# Mutations in a nanobody against a Neisseria phage protein

The target is a phage protein from Neisseria, possibly one domain of it.

Target sequence: MKINTNFDRSFLDALLYLKDNIENNFDANIISYISMKILNKYSSNFNEESRDIIMNLIAMDMGEEFKLSKDECLNLTKNLFDIVNKDD

Starting nanobody, numbered sequentially along the chain: QVQLVESGGGVVQTGDSLMLSCTVSGHTIAIFMSGWFRQTPRKQREFVAAIMIDVDEEIYGNSVKGRFTVSRDNAKNMVYLRMNSLKPEDTAVYFCAVKTEDEDDPLGLGPKTYWGQGTQVTVSS

Co-folded model of the target and the binder:
């Protein structure tokens, strides 16, 4: 039984939305923006490791030195899901 | 309606320190990120540093990491850039910027970025 499914689902829905945009609407400005909104709204759901991951996505539009490929973004997102599911 | 005013620029010597300030005013919804960019006449605008609201996470460009520090005071709507160990390569116009949600742009998919007018920093040899 998942007592807090709606709360957990809202955060998981946000992460799925991020993943969908990486897969289907890959644009550094959009992905950085989505990532910023997720961290800002769900900050209590992040630990040190997941925060580091999302910060890489947030930074990806800041210049060439921060640029991430689509595959790199997908891998970071997979690692993020793995962390969130472990703590759940 | 969001207005940003930078101050603190000037002419300094190699190795000096300088602190830039940015006052953010106007009516808007939550600011996600505040930061600093710089530009010379021959280059595109370059990212310097930024700080996220409410989580205090900082991002630095590689050329300034370890020398510059970004900070903010949300109660005063201020953003700061402390620049240490300045080099001639840091000579540029420095712009304060903030990213907010743009609720008045129904076709927009990303954040709204507001820019200040810039302040000149010149580092002499």
């Amino acid at each position: 039984m998942k007592i807090n499914t709606n709360f957990d689902r809202s955060f998981l829905d946000a992460l799925l939305y991020l993943k969908d945009n990486i897969e289907n609407n890959f644009d550094a400005n959009i992905i950085s923006y989505i990532s910023m909104k997720i961290l800002n709204k769900y900050s209590s759901n992040f630990n040190e490791e997941s925060r580091d991951i999302i910060m890489n996505l947030i930074a990806m539009d800041m210049g060439e030195e921060f640029k991430l490929s689509k595959d790199e973004c997908l891998n970071l997102t997979k690692n993020l899901f793995d962390i969130v599911n472990k703590d759940d | 309606q969001v207005q940003l005013v930078e101050s603190g620029g000037g002419v300094v010597q190699t190795g000096d320190s300088l602190m830039l300030s940015c006052t953010v005013s106007g009516h808007t919804i939550a600011i996600f990120m505040s930061g600093w960019f710089r530009q010379t006449p021959r280059k595109q605008r370059e990212f310097v540093a930024a700080i996220m609201i409410d989580v205090d996470e900082e991002i630095y460009g590689n050329s300034v990491k370890g020398r510059f520090t970004v900070s903010r005071d949300n109660a005063k709507n201020m953003v700061y850039l402390r620049m240490n160990s300045l080099k001639p390569e840091d000579t540029a116009v420095y712009f304060c910027a903030v990213k907010t949600e743009d609720e008045d742009d129904p076709l927009g998919l990303g954040p709204k970025t507001y820019w200040g007018q810039g302040t000149q920093v010149t580092v002499s040899s």

Nothing here was tested in the laboratory: the structures and all effects on binding are computed predictions.

## I to S at position 59, L to N at position 109

The first variant paired I to S at position 59, in CDR2, with L to N at position 109, in CDR3. Together the mutations were predicted to weaken binding greatly. In the starting design, the binder's I59 lay against M55, A59 and F66 of the target, while its L109 only grazed the target's Y33. The variant could not be placed reliably, so its contacts are unknown. A likely reason is that serine is too small and polar to replace isoleucine among these largely hydrophobic target residues, but the pair does not separate the two effects.

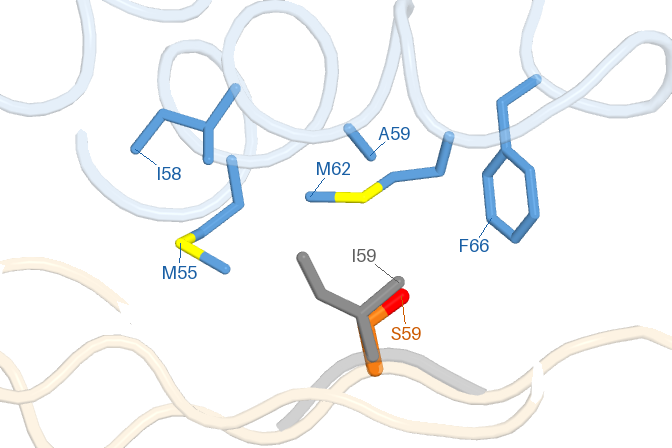
Close-up of I to S at position 59, laid onto the earlier design's pose, with the old side chain in gray, the new one in orange and target residues including M55, A59 and F66 in blue. Each close-up shows one of several predicted models, with close polar atoms joined by dashes; some don't hold up in repeat predictions, and the text doesn't count them.

## I to V at position 53, E to D at position 57

Next came I to V at position 53 and E to D at position 57, both in CDR2. Predicted affinity decreased. Neither I53 nor its valine replacement had a lasting contact with the target. The binder's E57 had formed a salt bridge with the target's R51 and packed against R51 and M55. D57 kept the salt bridge and the M55 contact but lost its packing on R51, plausibly because aspartate is shorter. Elsewhere, the binder's M52 lost the target's L39, and its N62 lost a hydrogen bond to the target's E65.

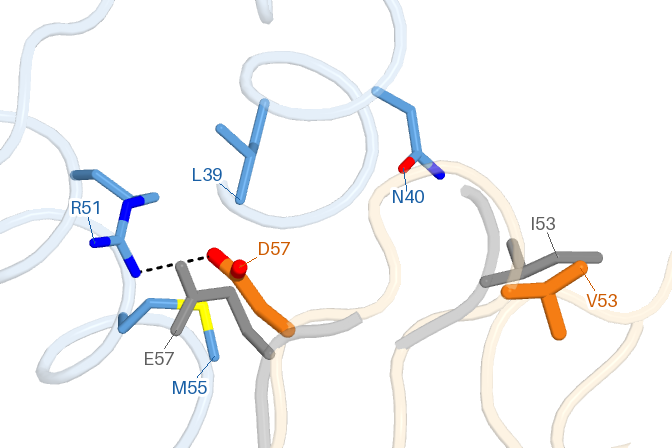
Close-up of E to D at position 57 and I to V at position 53, with target residues L39, N40, R51 and M55.

## E to M at position 57, L to G at position 109

This variant combined E to M at position 57 with L to G at position 109. It was expected to hurt binding badly. M57 cannot form the salt bridge that E57 made with the target's R51, and that lost charge pairing may have contributed. The new arrangement was not predicted with confidence, however, so neither mutation can be given the blame.

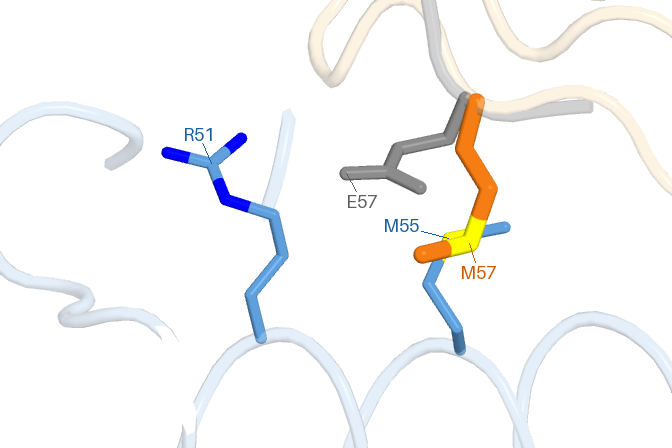
Close-up of E to M at position 57, laid onto the earlier design's pose, with target residues R51 and M55.

## V to S at position 55, P to F at position 111

V to S at position 55, in CDR2, was joined by P to F at position 111, in CDR3. The pair was predicted to impair binding severely. In the incumbent, the binder's V55 touched the target's L39 and its P111 rested on the target's Y33. Phenylalanine is much bulkier than proline and may not have fitted in the same space. With no dependable model of the variant, that remains a guess.

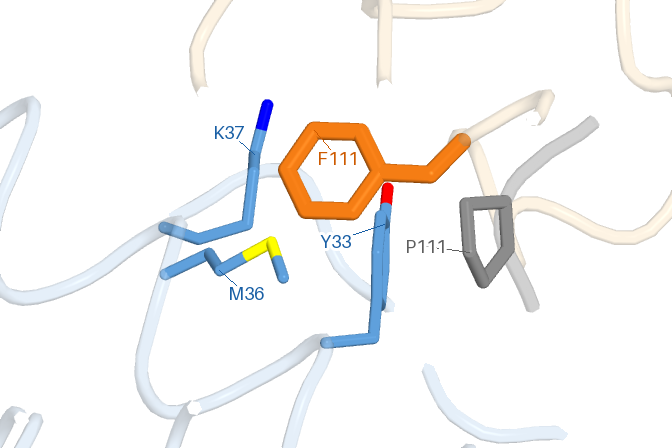
Close-up of P to F at position 111, with target residues Y33, M36 and K37.

## V to T at position 55, P to F at position 111

The same proline mutation, P to F at position 111, was then paired with V to T at position 55. Again, a large loss of affinity was predicted, and again the complex could not be modelled reliably. The result fits the idea that F111 was a burden, since it was common to both variants. It is not proof, because position 55 was also changed each time.

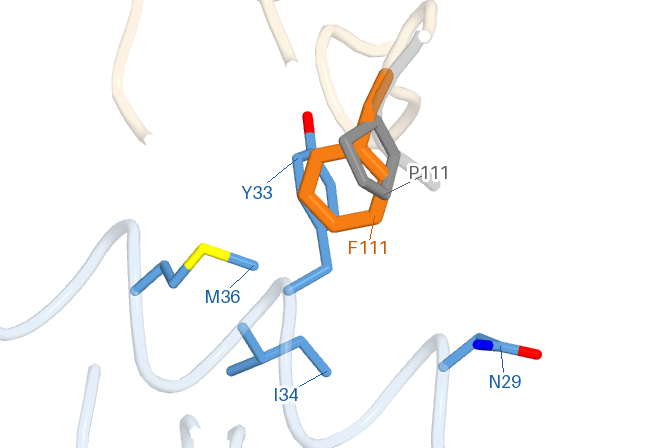
Close-up of P to F at position 111, laid onto the earlier design's pose, with target residues N29, Y33, I34 and M36.

## F to L at position 32, D to E at position 54

Here F to L at position 32, in CDR1, accompanied D to E at position 54, in CDR2. The pair was predicted to strengthen binding, and the variant became the incumbent. The binder's F32 had packed on the target's Y33 alone; L32 kept that contact and added M36 and N40. D54 had made only slight contact with N40, whereas E54 packed on N40 and S43 and hydrogen-bonded to S43. Glutamate's extra length probably helped it reach S43. The binder's K99 also gained packing on the target's M36. How much each mutation contributed is unresolved.

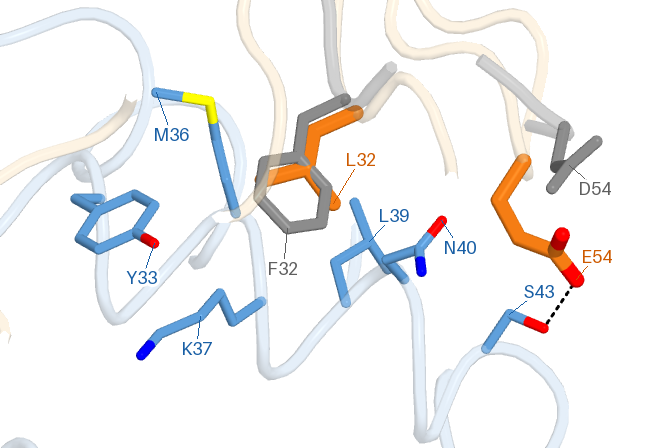
Close-up of F to L at position 32 and D to E at position 54, with target residues including Y33, M36, N40 and S43.

## L to Y at position 109, P to H at position 111

Two CDR3 mutations followed on the new incumbent: L to Y at position 109 and P to H at position 111. They were predicted to weaken binding. Y109 brushed the target's Y17, I30 and Y33, where L109 had touched only I30, and H111 still packed on Y33 as P111 had. The listed contacts therefore do not explain the loss. The incumbent stayed in place.

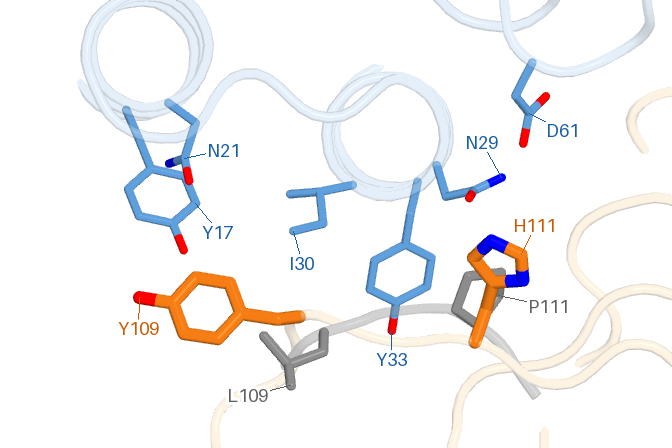
Close-up of P to H at position 111 and L to Y at position 109, with target residues including Y17, I30 and Y33.

## E to D at position 54, G to H at position 108

This variant reversed an earlier mutation with E to D at position 54 and added G to H at position 108, in CDR3. Predicted affinity was essentially unchanged, and the incumbent was kept. D54 lost the packing and hydrogen bond that E54 had made with the target's S43, retaining only a light touch on N40, as expected of a shorter side chain. H108 had no lasting contact. The binder's L32 also lost N40, and K99 lost M36. That so many lost contacts cost so little suggests they were minor, unless H108 offset them in some unseen way.

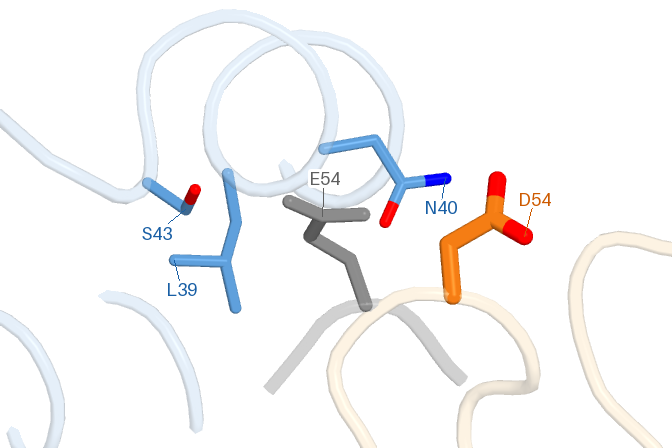
Close-up of E to D at position 54, with target residues L39, N40 and S43.

## L to K at position 32, V to A at position 55

L to K at position 32 was tested with V to A at position 55. The combination was expected to hurt binding. L32 had packed on the target's Y33, M36 and N40; K32 packed only on M36, though its backbone hydrogen-bonded to N40. A55 exchanged V55's contact with L39 for packing and a backbone hydrogen bond to N40. A charged lysine is probably a poorer match than leucine for Y33 and M36. The binder also adopted a different pose, which limits any residue-by-residue comparison.

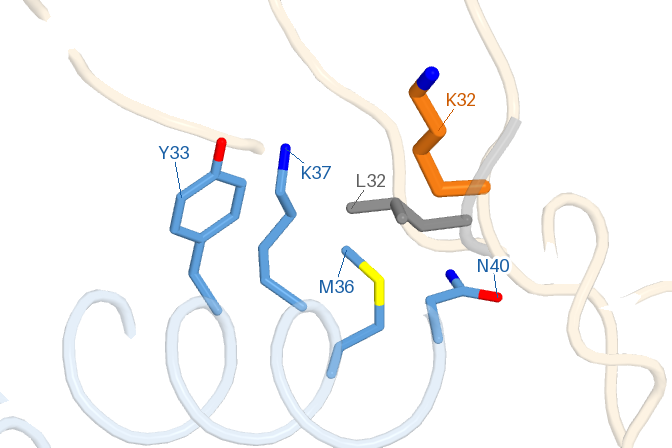
Close-up of L to K at position 32, with target residues Y33, M36, K37 and N40.

## I to L at position 59, L to F at position 109

I to L at position 59 was combined with L to F at position 109. No real change in affinity was predicted, so the incumbent remained. L59 held on to the target's M55 and A59 but lost M62 and F66. F109 lightly touched Y33 instead of I30, and the binder's M52 lost L39. Leucine is as greasy as isoleucine and similar in size, which may be why the exchange was tolerated despite the lost contacts.

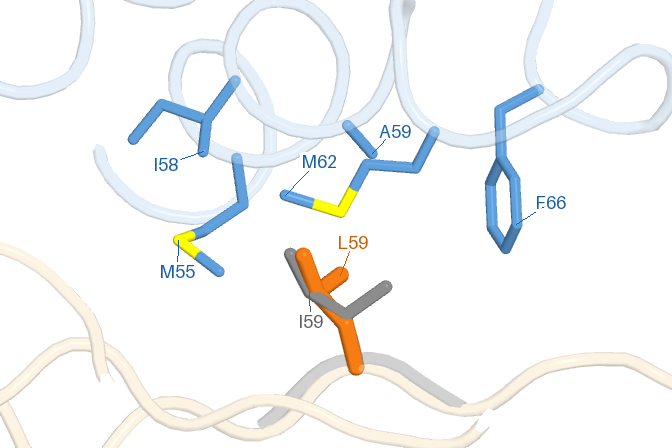
Close-up of I to L at position 59, with target residues including M55, A59, M62 and F66.

## V to S at position 55, E to V at position 57

Two CDR2 mutations were made together: V to S at position 55 and E to V at position 57. Predicted affinity increased greatly, and this variant became the incumbent. S55 gave up the target's L39 but packed on N40 and hydrogen-bonded to it through both backbone and side chain. V57 lost E57's salt bridge with R51, yet packed on L39, S43 and R51. A small polar residue facing N40 and a hydrophobic one facing L39 seem well matched to their neighbors.

The binder shifted as well. Its M33 gained M55, and its framework residue F37 gained M62 and F66 as F47 lost them; L32 lost N40. The gain thus belongs to the pair and the new pose, not to either mutation alone.

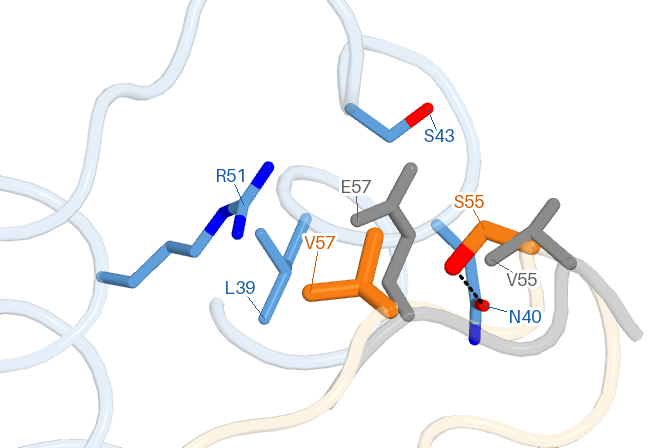
Close-up of E to V at position 57 and V to S at position 55, the old binder laid onto the new pose, with target residues L39, N40, S43 and R51.

## A to N at position 50, M to N at position 52

A to N at position 50 and M to N at position 52 placed two asparagines in CDR2. Binding was predicted to suffer a large loss. In the incumbent, the binder's A50 packed on the target's M55, and its M52 packed on M36, L39, N40 and I58. Asparagine is polar and probably suits these mostly hydrophobic surroundings poorly. No trustworthy pose was obtained to show what replaced the contacts.

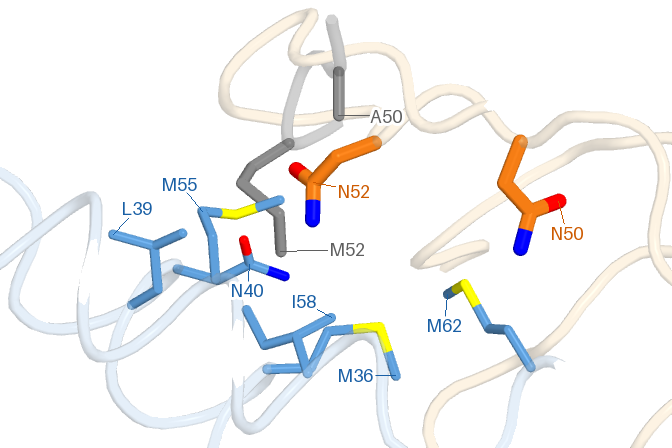
Close-up of M to N at position 52 and A to N at position 50, with target residues including M36, L39, M55 and I58.

## M to N at position 52, I to V at position 59

M to N at position 52 returned, now with I to V at position 59. This pair, too, was predicted to impair binding severely, and its pose was uncertain. I59 had packed on the target's R51 and M55, and valine is only slightly smaller. The repeated loss of M52 is therefore the likelier cause, although neither variant tested it alone.

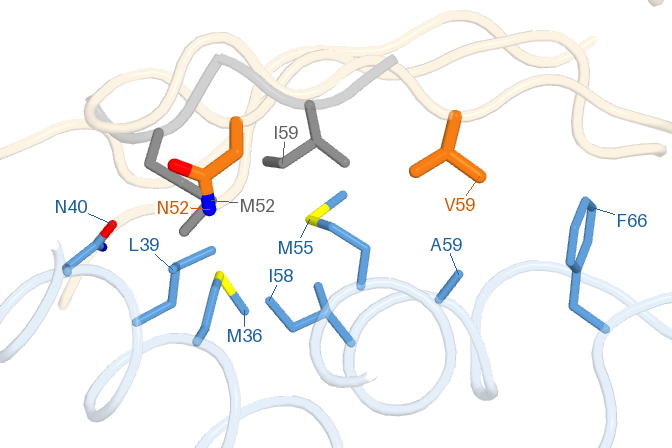
Close-up of M to N at position 52 and I to V at position 59, with target residues including M36, L39, M55 and I58.

## E to L at position 54, P to N at position 111

E to L at position 54 was paired with P to N at position 111. Predicted affinity stayed about the same, leaving the incumbent in place. L54 preserved both the packing on the target's N40 and the backbone hydrogen bond to it, a bond that does not rely on the side chain's charge. N111 lost P111's packing on N29 and Y33 but packed on M36 and formed hydrogen bonds with N29. These exchanges appear to have balanced out.

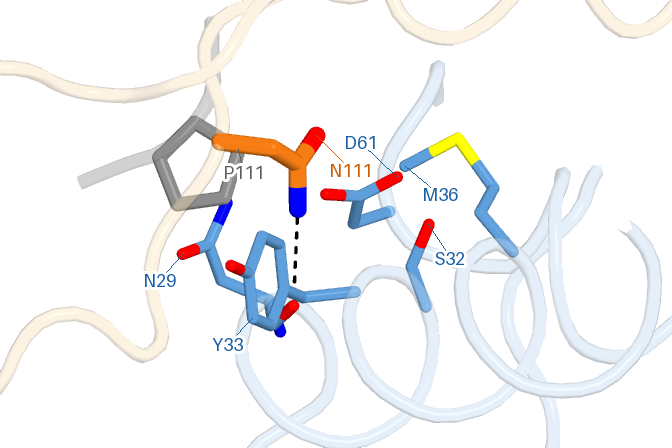
Close-up of P to N at position 111, with target residues including N29, Y33 and M36.

## S to T at position 55, K to D at position 99

S to T at position 55 was made alongside K to D at position 99, in CDR3. The variant was predicted to bind far more weakly. The binder's K99 had formed a salt bridge with the target's D61, hydrogen-bonded to S32, and packed on M36, I58 and M62. Aspartate would place a negative charge where a positive one had paired with D61, a plausible source of repulsion. T55 may also have contributed; the unreliable pose leaves this open.

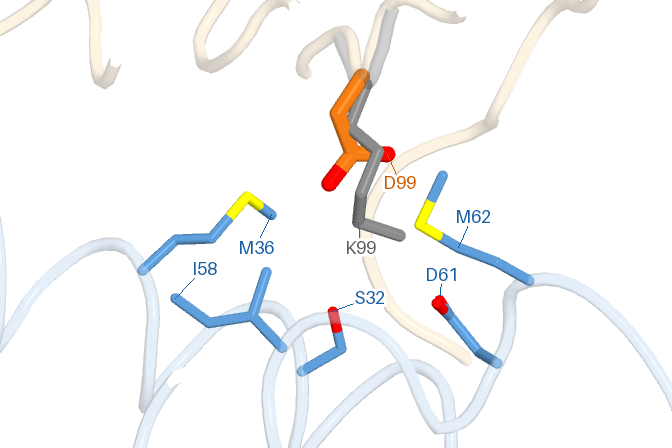
Close-up of K to D at position 99, laid onto the earlier design's pose, with target residues including S32, M36 and D61.

## E to P at position 58, D to E at position 102

E to P at position 58, in CDR2, was combined with D to E at position 102, in CDR3. Predicted affinity decreased. Position 58 touched the target's R51 only lightly before and after, and position 102 had no steady contact either way. The visible losses were elsewhere: the binder's R45 no longer hydrogen-bonded to the backbone of the target's M62, and V57 no longer packed on L39. Proline's rigidity may have disturbed CDR2, but the contacts do not establish this.

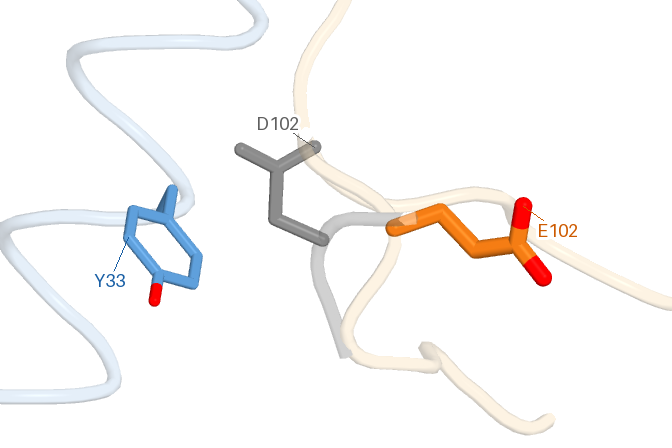
Close-up of D to E at position 102, with target residue Y33.

## E to L at position 54, E to I at position 101

E to L at position 54 appeared again, this time with E to I at position 101, in CDR3. The pair was predicted to weaken binding, and the incumbent was retained. L54 kept its contacts with the target's N40. I101 still packed on Y33 but lost E101's hydrogen bond to Y33 and salt bridge with K37, interactions an uncharged isoleucine side chain cannot make. The binder's I59 gained L39, while R45 lost its hydrogen bonds to M62 and E65. Because L54 had been tolerated alongside N111, I101 is the likelier cause.

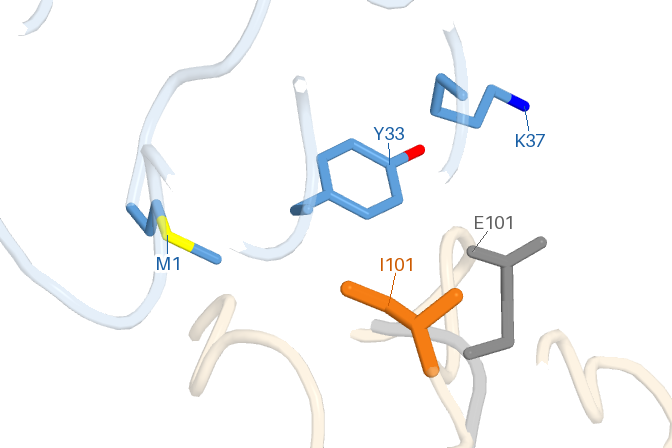
Close-up of E to I at position 101, with target residues M1, Y33 and K37.

## The final design

The best design overall carried four mutations: F to L at position 32, D to E at position 54, V to S at position 55 and E to V at position 57. It was predicted to bind far more strongly than the starting nanobody.

Final sequence: QVQLVESGGGVVQTGDSLMLSCTVSGHTIAILMSGWFRQTPRKQREFVAAIMIESDVEIYGNSVKGRFTVSRDNAKNMVYLRMNSLKPEDTAVYFCAVKTEDEDDPLGLGPKTYWGQGTQVTVSS

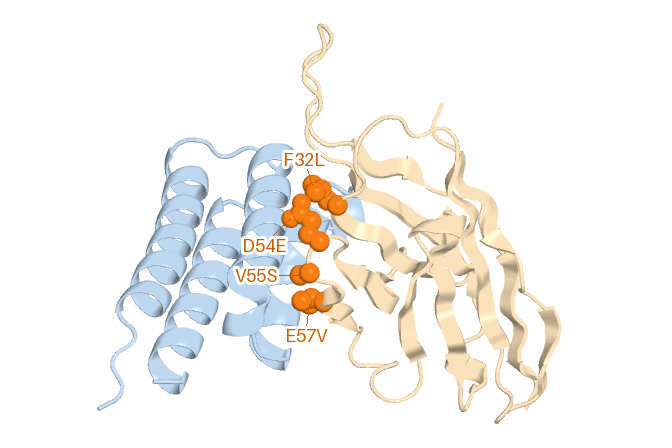
The whole final complex, with the target in pale blue, the binder in pale orange and the side chains that differ from the start as orange spheres.

## What this target wants from a binder

The predictions favor a hydrophobic center flanked by matched charges. Binder position 52 should keep a large hydrophobic side chain such as methionine, facing the target's M36, L39 and I58; both variants with asparagine there lost heavily, though always with a partner mutation. Position 59 appears to favor isoleucine or leucine. Serine fared badly there, and valine was tried only beside the suspect N52. At position 32, leucine looks preferable to lysine near Y33 and M36.

In CDR2, serine at position 55 and valine at position 57 are favored as a pair, facing N40 and L39 respectively. Serine at 55 did not rescue the variant with F111, and methionine at 57 fared badly beside G109, so neither position follows a simple rule. Position 54 seems tolerant: aspartate, glutamate and leucine all appeared in variants of similar predicted affinity.

In CDR3, the predictions favor a positive charge at position 99, opposite D61, and a negative one at position 101, opposite K37. Position 111 seems to accept proline or asparagine, while phenylalanine there is best avoided. Position 109 remains unclear, since its mutations always came with others.